The target is a thioesterase superfamily protein from Verminephrobacter eiseniae.

Target sequence: MIQRSTTNWLVSYADTDAGGVVYHGRYIEQAERSRQQLLLDAELSFSALEREYDCLLVVHAIDASYEHPAFLGQKLHVSCAIRQLREAYSVWETRIEHGQVHLCSVAAKMVCLAAHGKNLRTMPDELFQRLSKHPFLPL

Starting binder: MPDVYVFYFPLGDSGVKITIDLGKKTVRYEFFPPDEWDDPFEEFLQRDEEVRRRARDVLSRLFPR

Co-folded model of the target and the binder:
């Protein structure tokens, strides 16, 4: 069983259009928050990666799948796991669900930039090993 | 009417290519770094309302009412 970092999202007026349907960008924002939560669950943070590992994790690309809309007042489960971990990139998957119904998935391809100079780099070995051993990494 | 729409939005010195596939109900966002990489995803989040406004008609069709 793959453990995922999970949070809840109560859909509010700020998230929805006049018809009560969630704006597409809110799923992308929630996915970003879920990646941050995954790091916090691993006793890290994006700022700690910058300071301790000279690594800015930035989004290179996103693939989002929108199966069903979400609506005002729903309590959604937002979960995140690292689907792929490689030296040059990683793929972080966020799933957004209402009860048993899958609404949206967001796969973010993350790359590492050196915090100084902001050029592409491979993930530092210590960080790679730390994330590789984390229970949120799928098979 | 096409099922696939492509938009390019500048984000300061970088940009984003947004590919919307209505048949698959998918959206792909590809961020383009400049010569000096800023974080184009962070800029995209700050400008989300502008991006939504420019592609609104197509994005609204992901969930027909």
């Amino acid at each position: 069983m793959i453990q995922r970092s999970t949070t809840n999202w109560l859909v509010s007026y700020a998230d929805t259009d006049a018809g009560g349907v969630v704006y597409h960008g809110r799923y992308i924002e929630q996915a970003e928050r879920s990646r941050q939560q995954l790091l916090l669950d691993a006793e890290l943070s994006f700022s700690a990666l910058e300071r301790e590992y000279d690594c800015l994790l930035v989004v290179h690309a996103i693939d989002a799948s929108y199966e069903h809309p979400a609506f005002l007042g729903q309590k959604l489960h937002v979960s995140c796991a690292i689907r792929q971990l490689r030296e040059a990139y990683s793929v972080w998957e966020t799933r957004i669900e209402h009860g048993q119904v899958h609404l949206c998935s967001v796969a973010a391809k993350m790359v590492c930039l050196a915090a100084h100079g902001k050029n592409l780099r491979t993930m530092p070995d210590e960080l790679f090993q730390r994330l590789s051993k984390h229970p949120f990494l799928p098979l | 009417m096409p099922d696939v729409y492509v938009f390019y939005f500048p984000l300061g010195d970088s940009g984003v290519k947004i590919t919307i596939d209505l048949g698959k109900k998918t959206v792909r966002y590809e961020f383009f770094p400049p010569d000096e990489w800023d974080d184009p995803f962070e800029e995209f989040l700050q400008r989300d309302e502008e991006v939504r406004r420019r592609a609104r008609d197509v994005l609204s069709r992901l969930f027909p009412r």

All structures and binding outcomes here are computational estimates, and none has been measured.

If the binder mutations K25Y+W37Q+D39Y are made, is predicted binding stronger or weaker? Far weaker, so the start remains the working design. Originally, Lys25 makes a backbone hydrogen bond with target Tyr66, loop residue Trp37 rests against target Leu113 and Lys118, and Asp39 grazes target Val58. The variant has no reliable placement, so contacts cannot explain the loss.

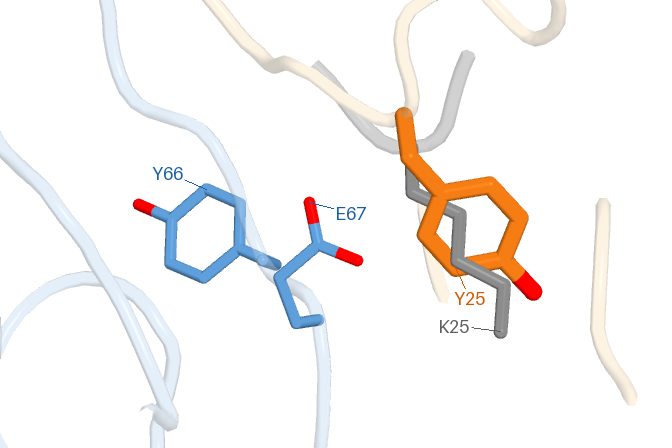
K25Y, overlaid on the earlier pose, near target Tyr66 and Glu67, with the old side chain gray, the new one orange and target residues blue. Each close-up shows one of several predicted models, with close polar atoms joined by dashes; the text counts only contacts that most of the models share.

Does P34E strengthen predicted binding? No, it stays about the same, and the mutation is dropped. Pro34, in the binder's loop, has no consistent partner. Glutamate reaches target His60, apparently to little benefit.

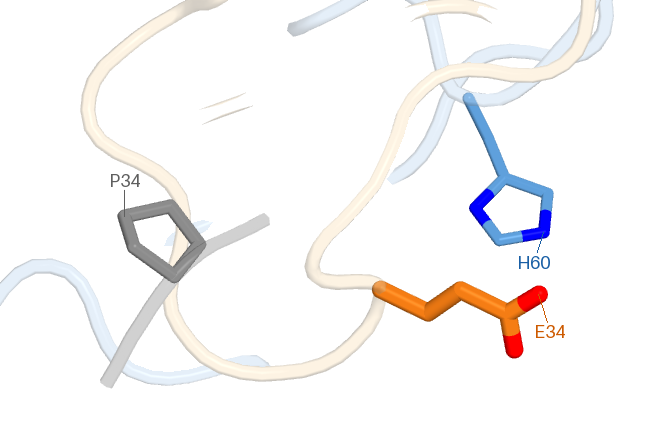
P34E near target His60, with the old binder overlaid on the new pose.

Which tag fits the prediction for E36L+D48L+E49D: better, worse or tie? Better, and this becomes the working design. In the binder's helix, Asp48 only grazes target Gly25, whereas Leu48 packs against Gly25 and Glu29. Removing a negative charge beside that glutamate plausibly helps. Positions 36 and 49, previously unengaged, now brush target Lys118 and Arg26 respectively, and binder Leu45 settles against target Glu32. No single mutation can take the credit.

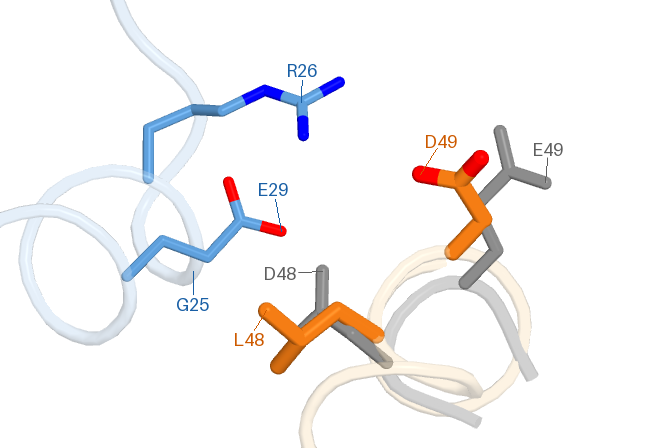
D48L+E49D near target Gly25, Arg26 and Glu29.

After D39N, is the binder expected to attach better? No, about as before, so Asp39 stays. Both side chains lie against target Val58, suggesting that this loop contact does not need a charge. Binder Leu36 also meets Val58 in the variant.

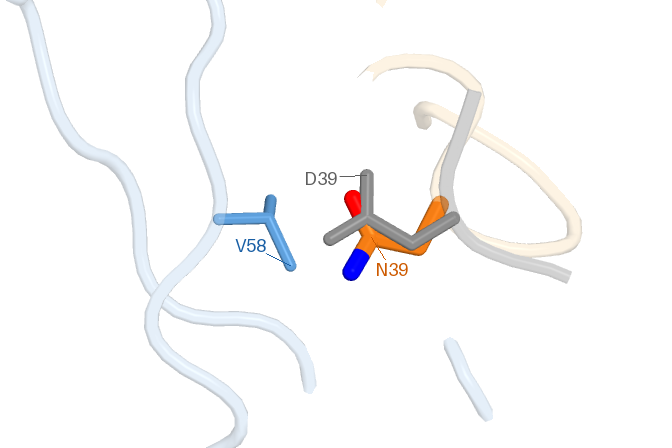
D39N beside target Val58.

Would you expect a stronger or weaker binder from P34E+R52Y+R53E? Stronger in the prediction, and all three carry forward. On the helix, Tyr52 replaces arginine against target Tyr23, where an aromatic ring may fit better. Position 53 has no lasting contact before or after, and Glu34 only skims target His60 and Leu120. Elsewhere, binder Asp49 gains a salt bridge to target Arg26, and binder Leu36 packs against target Val58. The earlier tie for P34E hints that the helix mutations matter more.

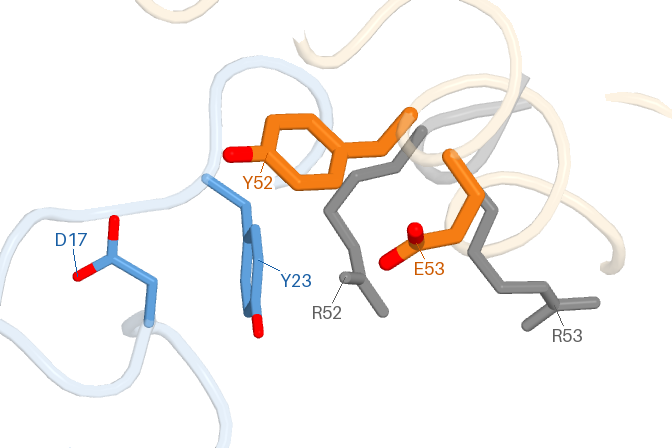
R52Y+R53E near target Asp17 and Tyr23.

Does E30R+D49N+L59A improve modelled binding? No, it becomes far weaker, and the working design stands. On the binder's third strand, Glu30 has only glancing contacts, while Arg30 hydrogen-bonds to the backbone of target Ile62 and forms a salt bridge with target Asp63. However, neutral Asn49 gives up the salt bridge to target Arg26, and Ala59 offers target His24 less surface than leucine. Binder Phe31 also loses its backbone bond to target His60 and its packing on Val59. These losses seem to outweigh the gains.

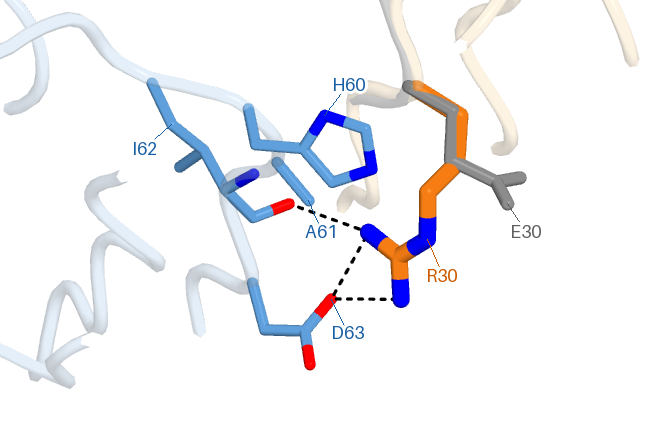
E30R near target His60, Ala61, Ile62 and Asp63.

Is L45K predicted to be better, worse or a tie? A tie, so leucine stays. On the helix, Leu45 lies against target Glu29 and Glu32. Lysine keeps only Glu32 but adds a salt bridge to it. Meanwhile, binder Phe41 loses contact with Glu32, and binder Glu42 brings a like charge close to it, perhaps cancelling the benefit.

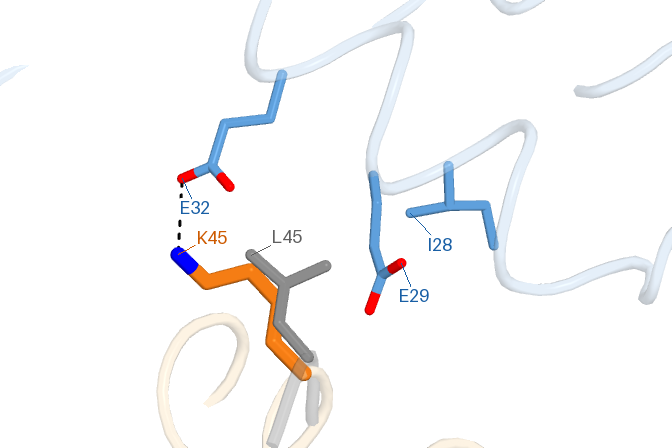
L45K near target Ile28, Glu29 and Glu32.

Can you say whether K25R+Y29A+E30Y should make the binder attach better? No, its predicted attachment is far poorer, and the set is discarded. All three lie on the third strand. Arg25 adds hydrogen bonds to the target backbone at Tyr66 and Glu67, and Tyr30 bonds to target His60. Ala29 keeps the backbone bond to target Ile62 but lacks the ring that covered target Ile28 and Ile62. Uncovering that hydrophobic patch is a plausible cost.

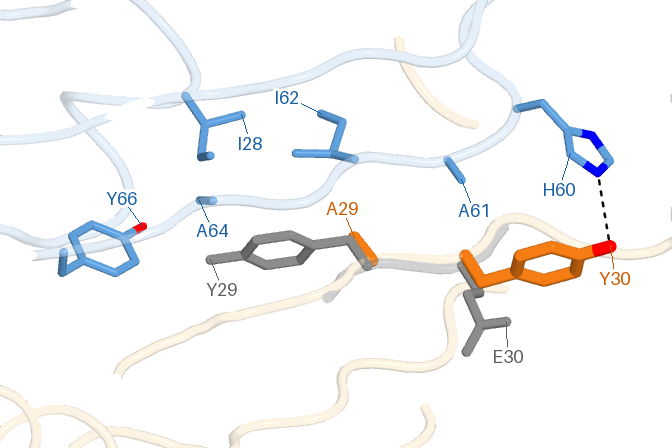
Y29A+E30Y near target Ile28, His60 and Ile62.

With T26F+D35N+Y52F, is computed binding stronger or weaker? Far weaker, so none is kept. Thr26 on the strand sits against target Ser65, but the bulkier phenylalanine meets target Asp63 instead, and binder Arg28 loses its packing there. Phe52, lacking tyrosine's hydroxyl, shifts from target Tyr23 to His24. Loop position 35 has only faint contacts either way. Either displaced side chain could contribute to the loss.

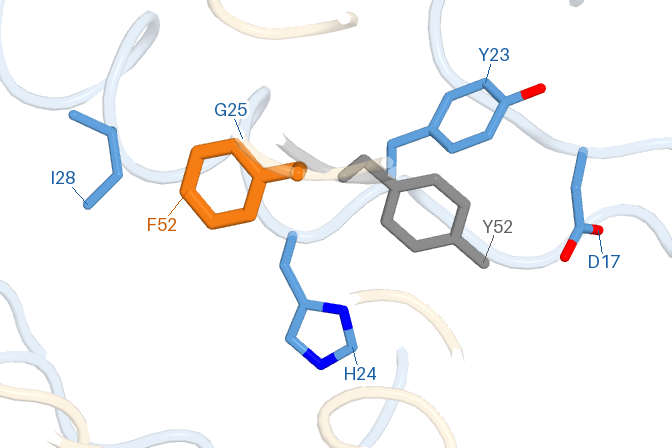
Y52F near target Tyr23, His24 and Gly25.

Does K25A+D49I+Y52L tighten predicted binding? No, it is far weaker, and the working design is unchanged. Before, Lys25 pairs with the backbone of target Tyr66, Asp49 with target Arg26, and Tyr52 rests on target Tyr23. Isoleucine cannot form a salt bridge and leucine has no ring, but without a dependable pose the cause remains uncertain.

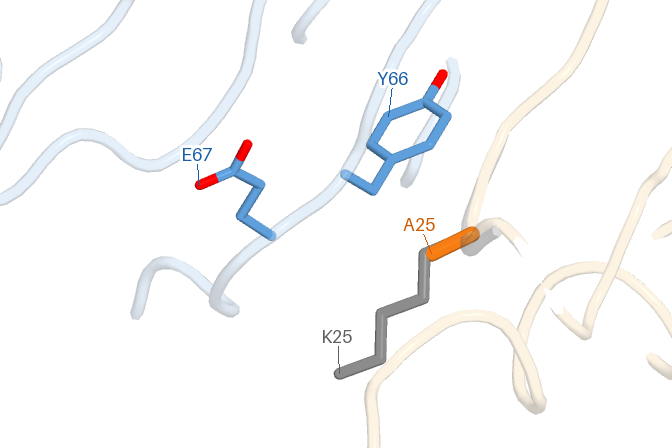
K25A near target Tyr66 and Glu67.

How would you tag the prediction for W37R: better, worse or tie? Better, and Arg37 joins the working design. Tryptophan leans on target Lys118, whereas arginine hydrogen-bonds to the backbone of target Gly117 and to Asn119. This mutation is made alone, so the gain is its own. A long, flexible hydrogen-bond donor appears to suit this polar target loop.

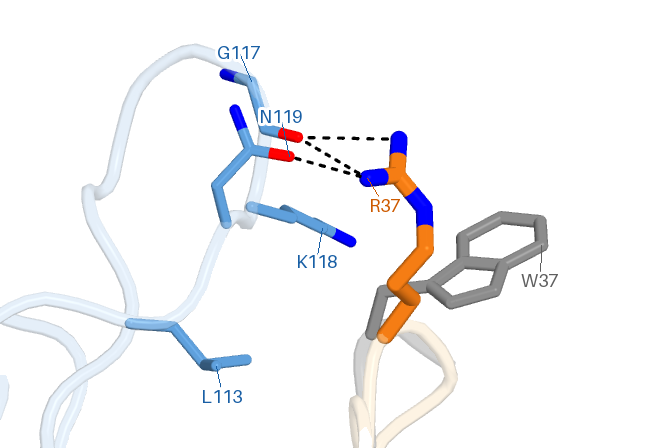
W37R near target Gly117, Lys118 and Asn119.

After F31Y+D39N+L59I, is attachment expected to improve? No, it is far poorer, and these mutations are left behind. Phe31 packs against target Val59 and bonds to the backbone of His60, while Tyr31 merely grazes His60. Asn39 loses target Val58, and Ile59 still meets target His24. Since D39N alone was neutral earlier, suspicion falls more on the added hydroxyl at 31, though L59I may contribute.

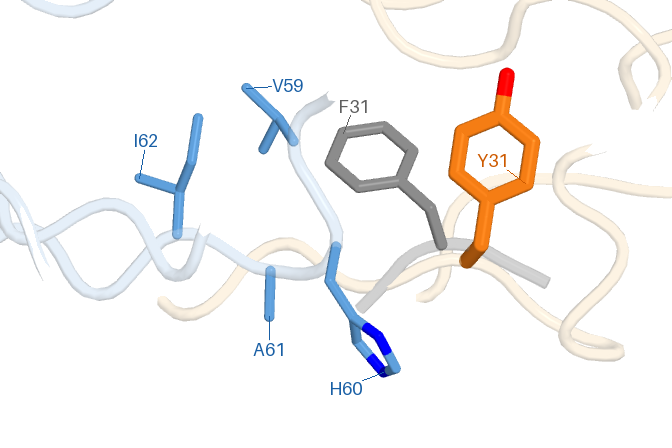
F31Y near target Val59, His60, Ala61 and Ile62.

If V27I+F41D+L62V is introduced, is the modelled binder stronger or weaker? Far weaker, so it is set aside. In the working design, Val27 pairs with the backbone of target Ala64, Val27 and Leu62 both touch target Tyr66, and Phe41 lies against target Ile28, Glu32, Val59 and Ile62. The variant cannot be placed with confidence. Putting aspartate in that largely hydrophobic site, beside a glutamate, is a likely but unproven cause.

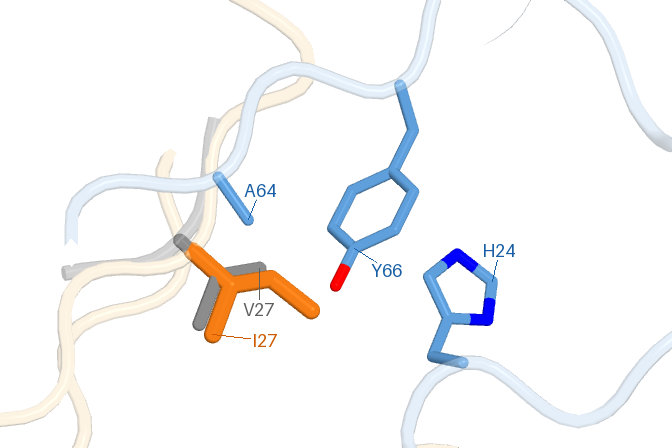
V27I near target His24, Ala64 and Tyr66.

Does Y29I+F31W+L48A strengthen computed binding? No, it is far weaker, and nothing carries forward. Ile29 preserves tyrosine's contacts with target Ile28 and Ile62. Trp31, however, loses target Val59 and the backbone bond to His60, lying against that histidine instead. Ala48 no longer reaches target Gly25 or Glu29, and binder Tyr52 slips off target Tyr23. Too much bulk at 31 and too little at 48 may both hurt.

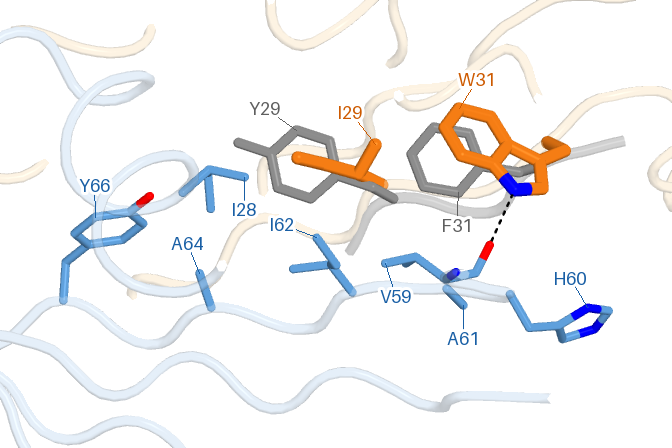
Y29I+F31W near target Ile28, Val59, His60 and Ile62.

Is the forecast for D35A+L48S+F63L better, worse or a tie? Worse, so the working design holds. Position 35 remains marginal. Ser48 only brushes target Glu29, giving up leucine's packing there and on Gly25. Near the binder's end, Leu63 keeps phenylalanine's contacts with target Tyr66, His68 and Pro69 but loses Glu67. The smaller side chains probably fill the interface less well.

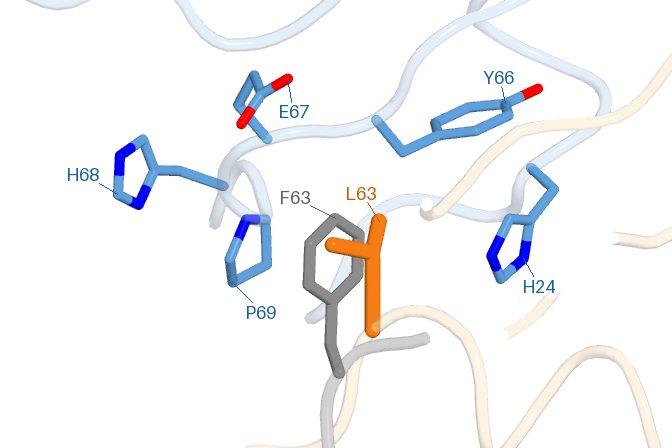
F63L near target Tyr66, Glu67, His68 and Pro69.

Would F31L+L45W+F63V be expected to make the binder attach better? No, its predicted attachment is far poorer, and the set is dropped. Leu31 keeps the backbone bond to target His60 but loses Val59. Trp45 moves from target Glu29 and Glu32 to Ile28 and Ile62, apparently crowding binder Phe41, which loses Ile28 and Glu32. Val63 touches target His24 but gives up Glu67 and His68.

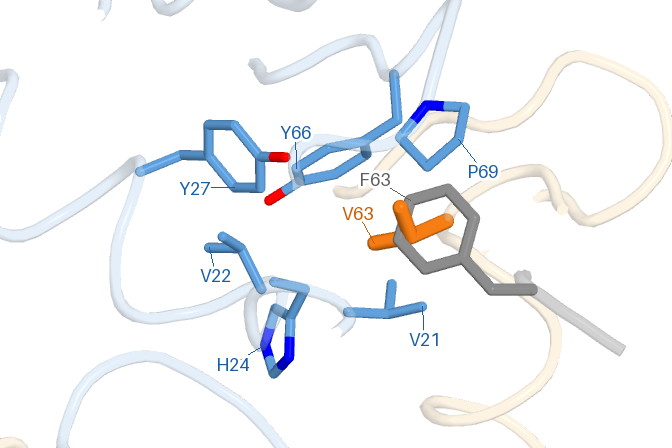
F63V near target His24, Tyr66 and Pro69, with the old binder overlaid on the new pose.

The best design overall carries P34E+E36L+W37R+D48L+E49D+R52Y+R53E. It has a confidently modelled interface and is predicted to bind far better than the start.

Final binder: MPDVYVFYFPLGDSGVKITIDLGKKTVRYEFFPEDLRDDPFEEFLQRLDEVYERARDVLSRLFPR

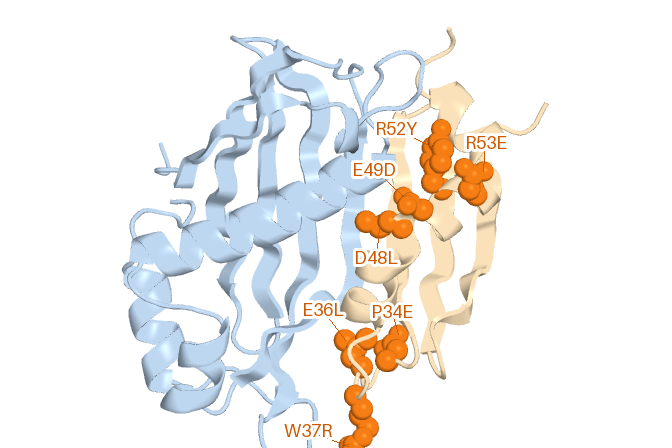
The final complex, with the target pale blue, the binder pale orange and the mutated side chains as orange spheres.

For this target, the predictions favor a binder strand that pairs through positions 25, 27, 29 and 31 with the target backbone from His60 to Tyr66, with binder Arg28 bridging to target Asp63. They favor large hydrophobic side chains over target Ile28, Val59 and Ile62, supplied by binder Tyr29, Phe31 and Phe41, and binder Leu59, Leu62 and Phe63 around target His24 and Tyr66. Along the binder's helix, the preferred set is leucine at 48 against target Gly25 and Glu29, aspartate at 49 facing Arg26, and tyrosine at 52 on Tyr23. The clearest single preference is arginine at 37, reaching target Gly117 and Asn119.

Binder positions 34, 39 and 45 each tolerate the substitution tested alone. The predictions argue against replacing Phe31, Tyr52 or Phe63, shrinking 29 or 48, removing the charge at 49 and adding one at 41, though these warnings all come from combined mutations. New polar contacts do not appear to compensate for lost packing or strand pairing.